# Substitutions in a two-helix minibinder for a DUF2384 domain-containing protein

The starting design is a 63-residue minibinder that lays two helices against its target, the DUF2384 domain-containing protein from Ferrimonas sediminicola. Every statement about binding here, whether a structure or a ranking, comes from computed predictions and not from laboratory measurement.

Target sequence: MLMDNNNYFYKALGLETGGHGVLTFDHIDKLIKITGLPREQAHSALAVSPWHGAEKLLTDEQRALLERFIQAYAATLVLHEGDYDGASHWFTSPVRGLGYNCPIDLLTSDESTQRIITVIRRIEHGVYQ

Starting design: NMTEEEKKERRRRRLERFLERLEEEYREVMEAAAEGATEELLEEAEDLEDLMYNVRMIIAHIQ

In silico complex, binder last:
Amino acid sequence: MLMDNNNYFYKALGLETGGHGVLTFDHIDKLIKITGLPREQAHSALAVSPWHGAEKLLTDEQRALLERFIQAYAATLVLHEGDYDGASHWFTSPVRGLGYNCPIDLLTSDESTQRIITVIRRIEHGVYQ
Amino acid sequence: NMTEEEKKERRRRRLERFLERLEEEYREVMEAAAEGATEELLEEAEDLEDLMYNVRMIIAHIQ
Repeated sequence: MLMDNNNYFYKALGLETGGHGVLTFDHIDKLIKITGLPREQAHSALAVSPWHGAEKLLTDEQRALLERFIQAYAATLVLHEGDYDGASHWFTSPVRGLGYNCPIDLLTSDESTQRIITVIRRIEHGVYQ
Repeated sequence: NMTEEEKKERRRRRLERFLERLEEEYREVMEAAAEGATEELLEEAEDLEDLMYNVRMIIAHIQ
């Protein structure tokens, strides 16, 4: 059984590795708490309205955004060796290889999310060979 | 075994060694480009600039 920071992050959110259960607003709250990301910024990236009220179900758009958010952040956290402060700082900073966009703002498509992961993989290959 | 400070120092040194390699490679690419720029050399320089930027940002934020 292979264990790494990626699996730990999914478990910390209450999710199973490789398969995803039903994503809810509770997962968004856990993600914000664990990562320390600014709530307004995370909500904006996940298309969460300040008026979402007591609803517990995510829209299809919000679910897709959350899936990509978790994937990209998990990769960022592995690169930072489990340092949430460093990972969250990078995730919210303009990145030259991403057109000076912040990774948190690039989760709107699978393609832009994969660009984030590609940048991370390039760094990892050079650091850890 | 290792303290949190020792883990941070090991990670910083590892990243700094990678950055040194990138800076050396970048210098070589820029020297070659000065003698005769090609699209390939300029693209490699840009890729190295992107990598160095990211590694420097990570190093600067190690806590």

Helix 1 of the binder runs along one side of the site. Its R11 lies against target residues H80 and E81 and forms a salt bridge with D83, while R14 pairs with E81 and covers V127 and Y128. Further along, L15 and F18 press against the nonpolar stretch around target I123 and V127, and the R21 side chain hydrogen-bonds to the backbone of G126. Helix 2 faces the target loop around R96. There E49 and D50 both form salt bridges with R96, and Y53 lies across V95, R96 and Y100. N54 hydrogen-bonds to W90, L51 meets R122, and M57, I58 and H61 continue toward W90, L79 and H89. Each mutant below carries one substitution and is compared with the reference, the best design so far.

## Helix 1, from the H80–E81 edge to its far end

The first mutant carries R11Y. In the reference, the binder's R11 rests on target H80 and E81 and pairs its positive charge with D83. The mutant comes out ahead in the prediction and becomes the reference. Y11 keeps its contact with H80 and E81, gives up the salt bridge, and gains a side-chain hydrogen bond to the backbone of L79. A likely reason is that an aromatic ring with a polar tip suits this mixed surface better than charge alone.

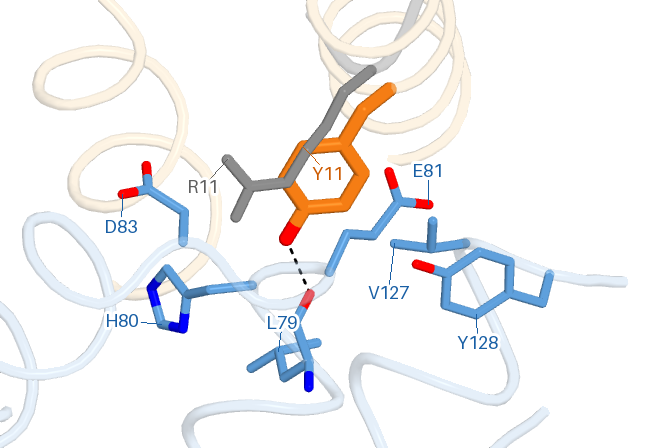
Close-up of R11Y, with the old side chain in gray, the new one in orange and target residues including L79, H80, E81 and D83 in blue. Throughout, dashed lines are the polar contacts of just the one model drawn; some don't hold up in repeat predictions, and the text doesn't count them.

E25Y lies further along helix 1, where E25 has no lasting contact with the target. The mutant falls far behind in the prediction, and the reference stands. The model no longer settles on a convincing placement for the binder, so no contact can be read for Y25. Since the glutamate touches nothing on the target, the contacts do not explain the size of the drop.

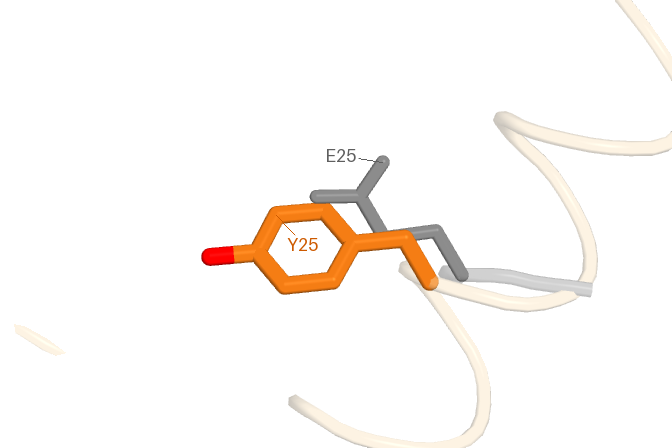
Close-up of E25Y, where no target residue is close enough to be drawn.

## Helix 2 over the R96 loop, and helix 1 beside I123

Y53I replaces a tyrosine whose side chain hydrogen-bonds to the backbone of target P94 and covers V95, R96 and Y100. This mutant is a poorer predicted binder and is set aside. I53 only grazes R96, although L51 of the binder picks up a contact with I123. Isoleucine is nonpolar but has neither a ring nor a hydroxyl group, which probably costs it the broad contact and the hydrogen bond.

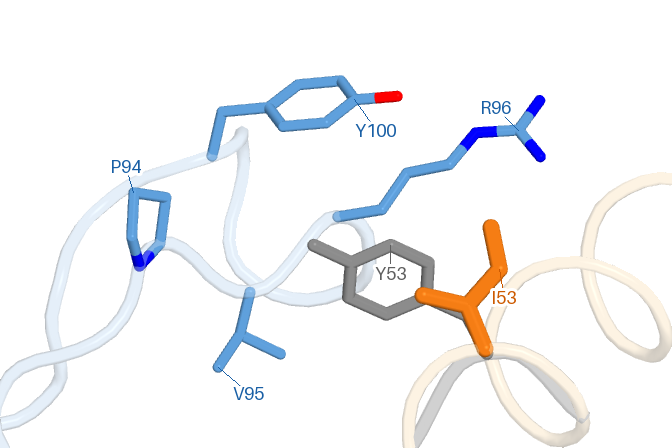
Close-up of Y53I with target residues P94, V95, R96 and Y100.

At D50W, an aspartate that forms a salt bridge with target R96 and also touches G97 gives way to a large aromatic residue. In the prediction the mutant comes out far behind, so D50 stays. The binder loses any dependable placement in the model. The loss of a negative charge facing the positive R96 is a plausible cause.

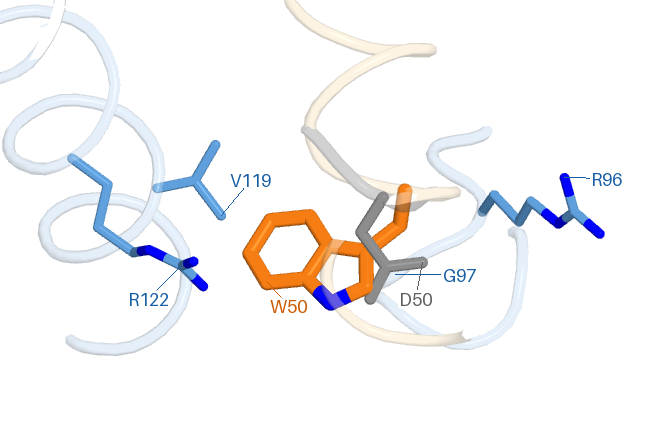
Close-up of D50W with target residues R96, G97, V119 and R122.

F18L is a change from one nonpolar side chain to another. F18, on helix 1, fills the space beside target I123, G126 and V127. The mutant is a much poorer predicted binder, and the reference is unchanged. No trustworthy pose remains from which to read the contacts of L18. Leucine is smaller than phenylalanine and lacks its flat ring, so it may leave this nonpolar surface underfilled.

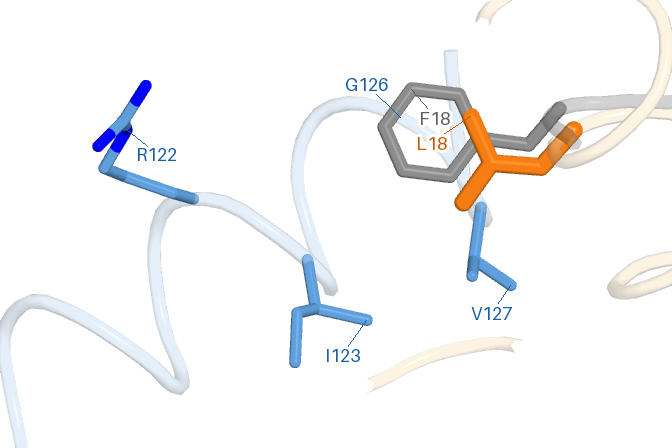
Close-up of F18L with target residues R122, I123, G126 and V127.

E49A removes one of the two binder acids that form salt bridges with target R96, leaving a small, uncharged side chain. The mutant comes out ahead in the prediction and is carried forward as the reference, now with Y11 and A49. A49 merely brushes R96, but E46 of the binder now reaches that arginine through both a salt bridge and a hydrogen bond from its own backbone, and L51 gains contact with I123. One inference is that E49's charge is dispensable because other acids nearby can serve R96.

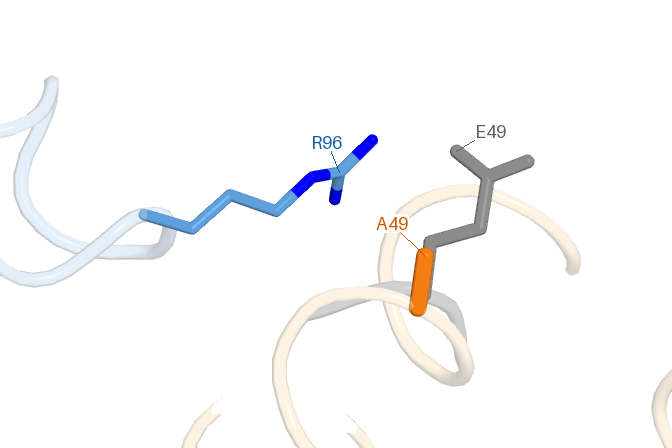
Close-up of E49A with target residue R96.

## The two outer edges, at H89 and at E81

H61Y sits near the end of helix 2, where H61 both hydrogen-bonds to target H89 and lies against it. The mutant is a poorer predicted binder, so H61 is kept. Y61 touches D85 and G86 as well as H89, but the hydrogen bond is gone, and L51 loses its contact with I123. The wider reach of tyrosine does not seem to make up for these losses, though the contacts do not show which one matters more.

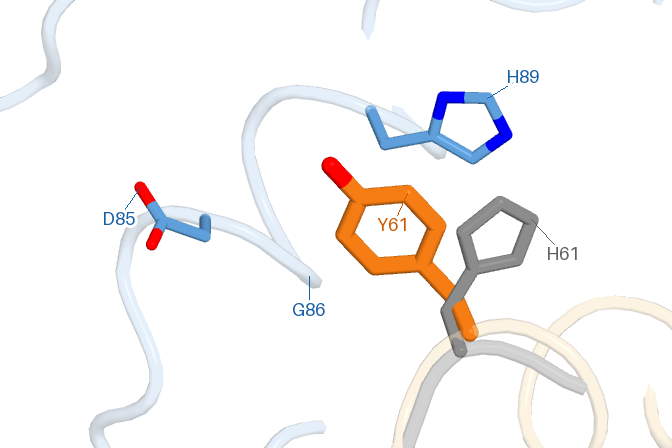
Close-up of H61Y with target residues D85, G86 and H89.

Y11R returns position 11 to arginine, now alongside A49. In the reference, Y11 hydrogen-bonds to the backbone of target L79 and lies against E81 and Y128. The mutant comes out behind in the prediction, and Y11 remains. R11 keeps only its contact with E81. Arginine's charge suits the acidic E81, but it probably does not replace what the aromatic ring and its hydroxyl group offer here.

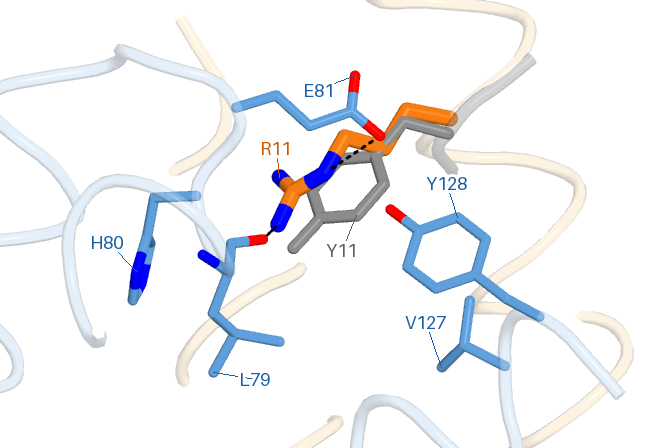
Close-up of Y11R with target residues L79, H80, E81, V127 and Y128.

## The target helix from R122 to G126

R21P changes the helix 1 arginine whose side chain hydrogen-bonds to the backbone of target G126. The mutant drops far behind the reference in the prediction and goes no further. The model offers no reliable placement of P21. Proline disrupts helices and cannot supply the lost side-chain hydrogen bond, so this result says little about how other residues would fare at the position.

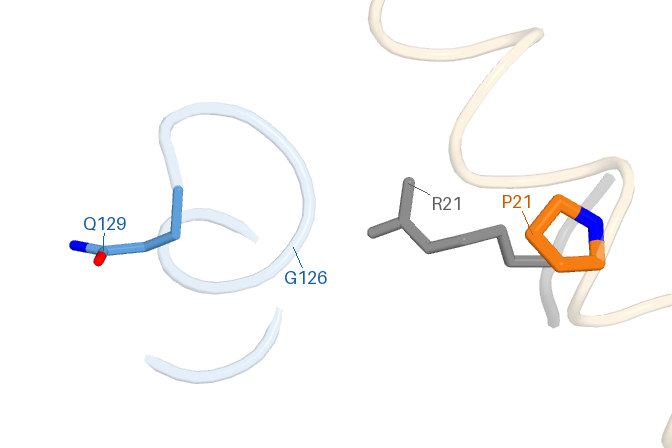
Close-up of R21P with target residues G126 and Q129.

L51P brings proline into helix 2, in place of a leucine that lies against target R122 and I123. This mutant, too, is a far poorer predicted binder, and L51 is retained. P51 holds no lasting contact with the target. Losses also appear elsewhere: F18 no longer meets I123, and E46 loses its backbone hydrogen bond to R96. Such spread-out changes are consistent with a disturbed helix.

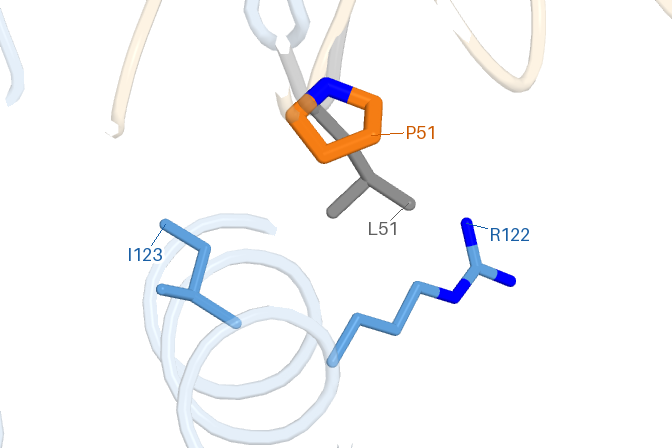
Close-up of L51P with target residues R122 and I123.

## Helix 1 beside E81 and Y128

K7E reverses a charge near the start of helix 1, where K7 makes only a light contact with target E81. The mutant lands far behind in the prediction, leaving the reference as it is. No believable pose survives. A negative side chain close to the negative E81 should be unfavorable, although so slight a contact does not fully account for so large a drop.

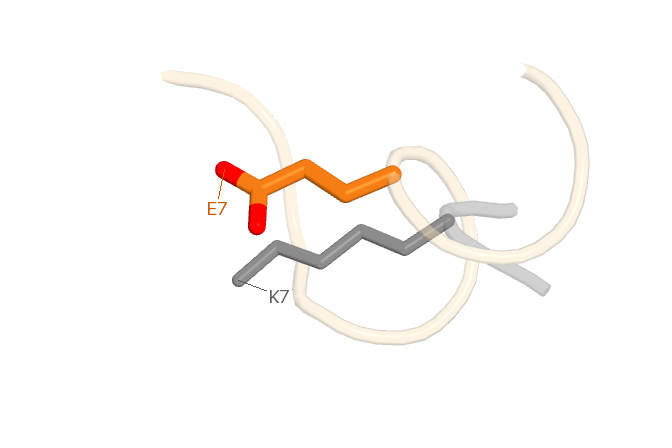
Close-up of K7E, where no target residue is close enough to be drawn.

R14S shortens a long, positively charged side chain that lies against target Y128. The mutant is a far poorer predicted binder, and R14 is kept. The model gives S14 no placement worth interpreting. Serine is small and uncharged, so it probably cannot cover the surface that arginine does.

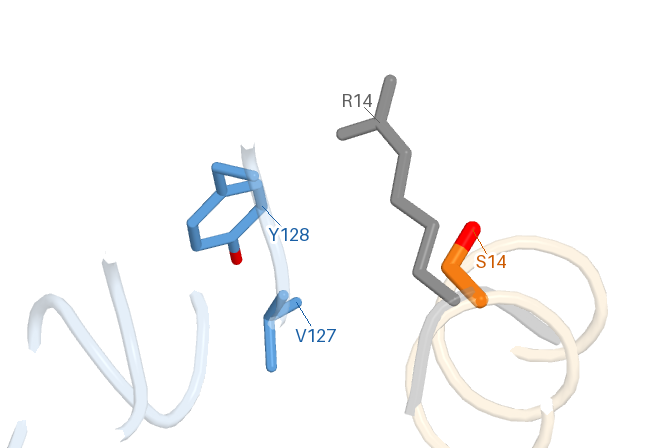
Close-up of R14S, with the mutant laid onto the earlier design's pose and target residues V127 and Y128 drawn.

## Helix 2 between R96 and R122

Y53Q tests a polar, non-aromatic residue where Y53 hydrogen-bonds to the backbone of target P94 and covers V95, R96 and Y100. The mutant comes out behind in the prediction, so tyrosine stays. The Q53 side chain hydrogen-bonds to the backbone of R96 and lies against that residue, and D50 also touches R96, but the contacts of position 53 with V95 and Y100 disappear. Glutamine keeps some polarity, yet it probably misses the broad contact of an aromatic ring.

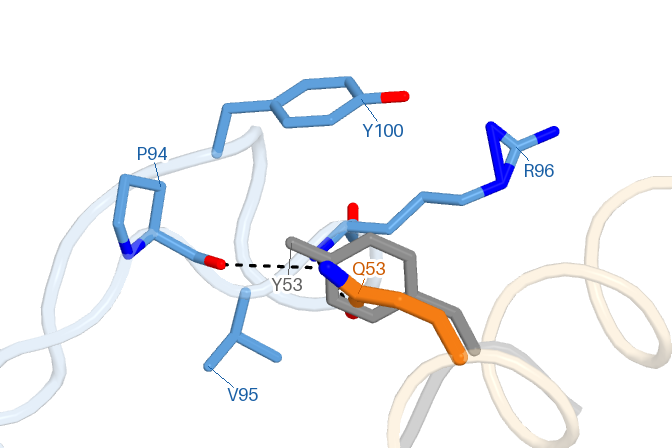
Close-up of Y53Q with target residues P94, V95, R96 and Y100.

D47W replaces an aspartate that forms a salt bridge with target R122. The mutant falls far behind in the prediction and is not adopted. With no convincing pose, the surroundings of W47 cannot be described. Tryptophan has no charge to offer R122, which may be part of the cause.

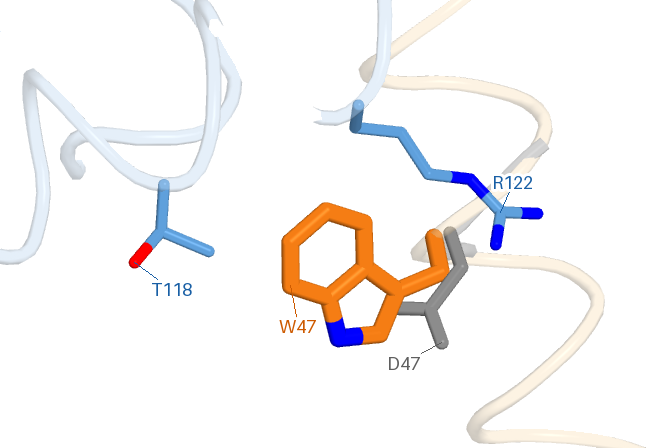
Close-up of D47W with target residues T118 and R122.

D50W is tried once more, this time with Y11 and A49 in place. D50 still forms its salt bridge with target R96 and touches G97. The mutant is again a far poorer predicted binder, and the aspartate is kept. As before, the model finds no dependable placement for W50. The same inference holds: R96 seems to favor a negative partner here over a bulky neutral one.

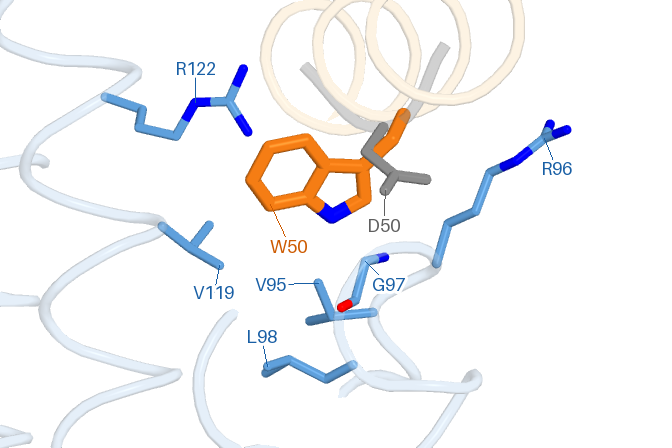
Close-up of D50W in the later reference, with target residues including V95, R96, G97 and R122.

## Helix 1 at V127, helix 2 at R96

L15K puts a positive charge where the nonpolar L15 of helix 1 meets target V127. The mutant lands far behind the reference in the prediction, and leucine remains. No pose is firm enough to show what K15 touches. A charged side chain is a poor match for nonpolar valine, which is a reasonable explanation.

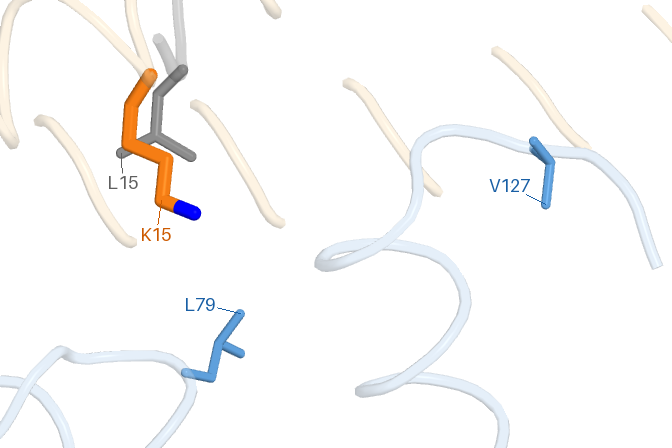
Close-up of L15K with target residues L79 and V127.

E46I removes the glutamate that, in the reference, reaches target R96 through both a salt bridge and a backbone hydrogen bond. The mutant is a far poorer predicted binder, and E46 stays. I46 has no lasting contact with the target. D50 adds to its contact with R96, but Y53 loses V95 and Y100, and F18 loses V127. Isoleucine cannot pair with a positive charge, so the loss of E46's acid is a likely contributor.

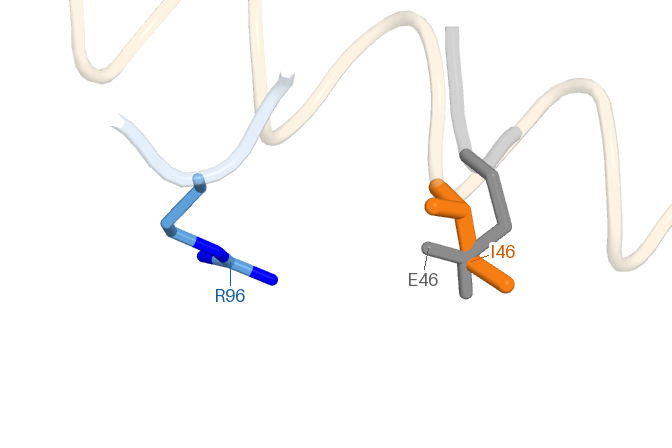
Close-up of E46I with target residue R96.

## Helix 2 from W90 to Y100

N54D swaps a neutral amide for an acid of similar size. N54 hydrogen-bonds to target W90 and lies against I123. The mutant comes out ahead in the prediction and becomes the reference, with Y11, A49 and D54 together. D54 turns to the R96 loop instead, touching V95 and R96 and hydrogen-bonding through its side chain to the backbone of R96 and G97. E46 gives up its contacts with R96, while V55 gains I123. A negative charge beside the positive R96 probably helps.

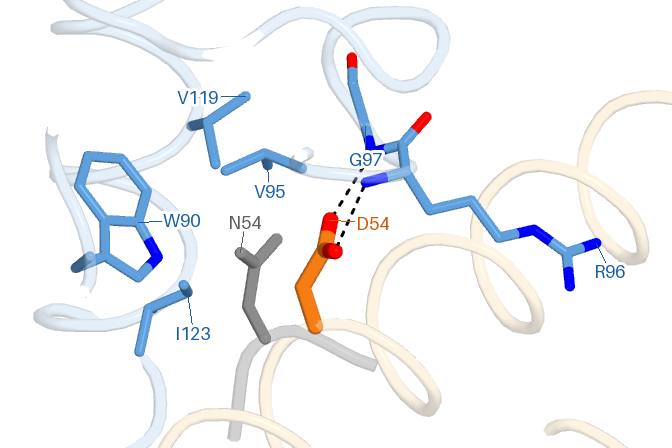
Close-up of N54D with target residues including W90, V95, R96, G97 and I123.

Y53D places another acid near R96, at a position where the tyrosine lies against target R96 and Y100. This mutant comes out far behind in the prediction, and the reference holds. D53 still touches R96 but no longer Y100, and D54 loses its contacts with V95 and R96. M57 gains W90 and S93 in compensation. Aspartate is small and has no ring, so extra charge probably cannot stand in for tyrosine's bulk.

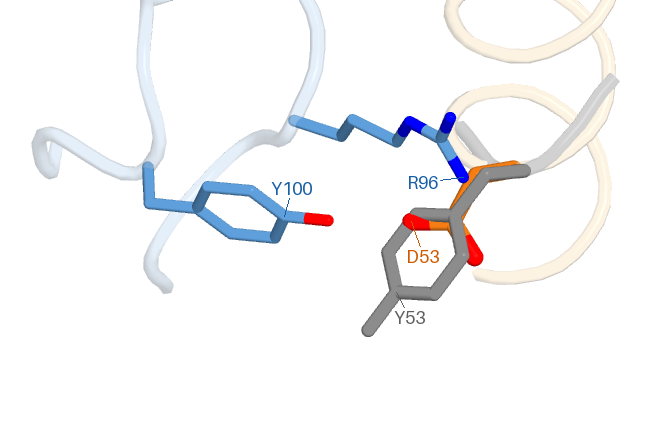
Close-up of Y53D with target residues R96 and Y100.

## The best design as a whole

The best predicted binder is the last reference, which carries R11Y, E49A and N54D. It ranks far ahead of the starting design, and its interface is modelled with confidence.

Best design: NMTEEEKKERYRRRLERFLERLEEEYREVMEAAAEGATEELLEEAEDLADLMYDVRMIIAHIQ

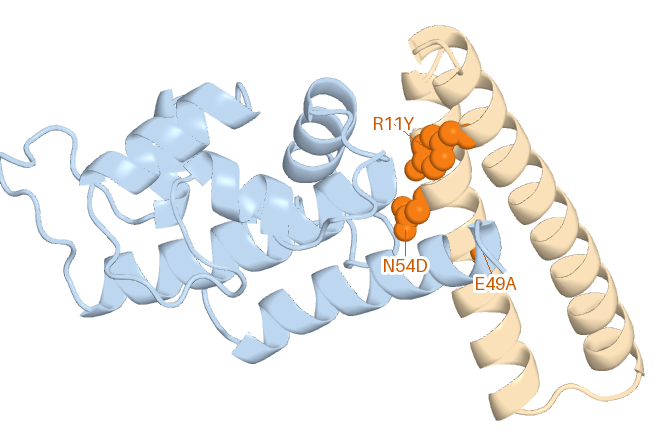
The whole complex, with the target in pale blue, the binder in pale orange and the side chains that differ from the starting design as orange spheres.

## What this target wants from a binder

The predictions favor a helix 1 that is nonpolar where it meets target I123, G126 and V127. Leucine at 15 and phenylalanine at 18 serve this surface, and neither a charge at 15 nor a smaller side chain at 18 is tolerated. Toward H80 and E81, tyrosine at 11 is preferred to arginine in both backgrounds tested. Arginine at 14 outranks serine, and lysine at 7 outranks glutamate, which fits the acidic character of E81.

On helix 2, the R96 loop calls for a mix of acid and aromatic surface. Aspartate at 50 and 54 and tyrosine at 53 carry this region in the best design. Position 53 does not accept isoleucine, glutamine or aspartate, so neither greasiness, polarity nor charge alone replaces the tyrosine. More acid is not always better, since alanine outranks glutamate at 49. Glutamate at 46 matters before N54D is introduced; whether it still does afterward is untested. Aspartate at 47, near R122, and histidine at 61, near H89, are also worth keeping.

What to avoid is proline at 21 or 51, within the helices, and tryptophan in place of the acids at 47 and 50. The proline results leave open whether arginine at 21 or leucine at 51 is itself essential. Position 25 is a caution of its own: a residue without target contact can still be costly to change, for reasons the contacts do not reveal.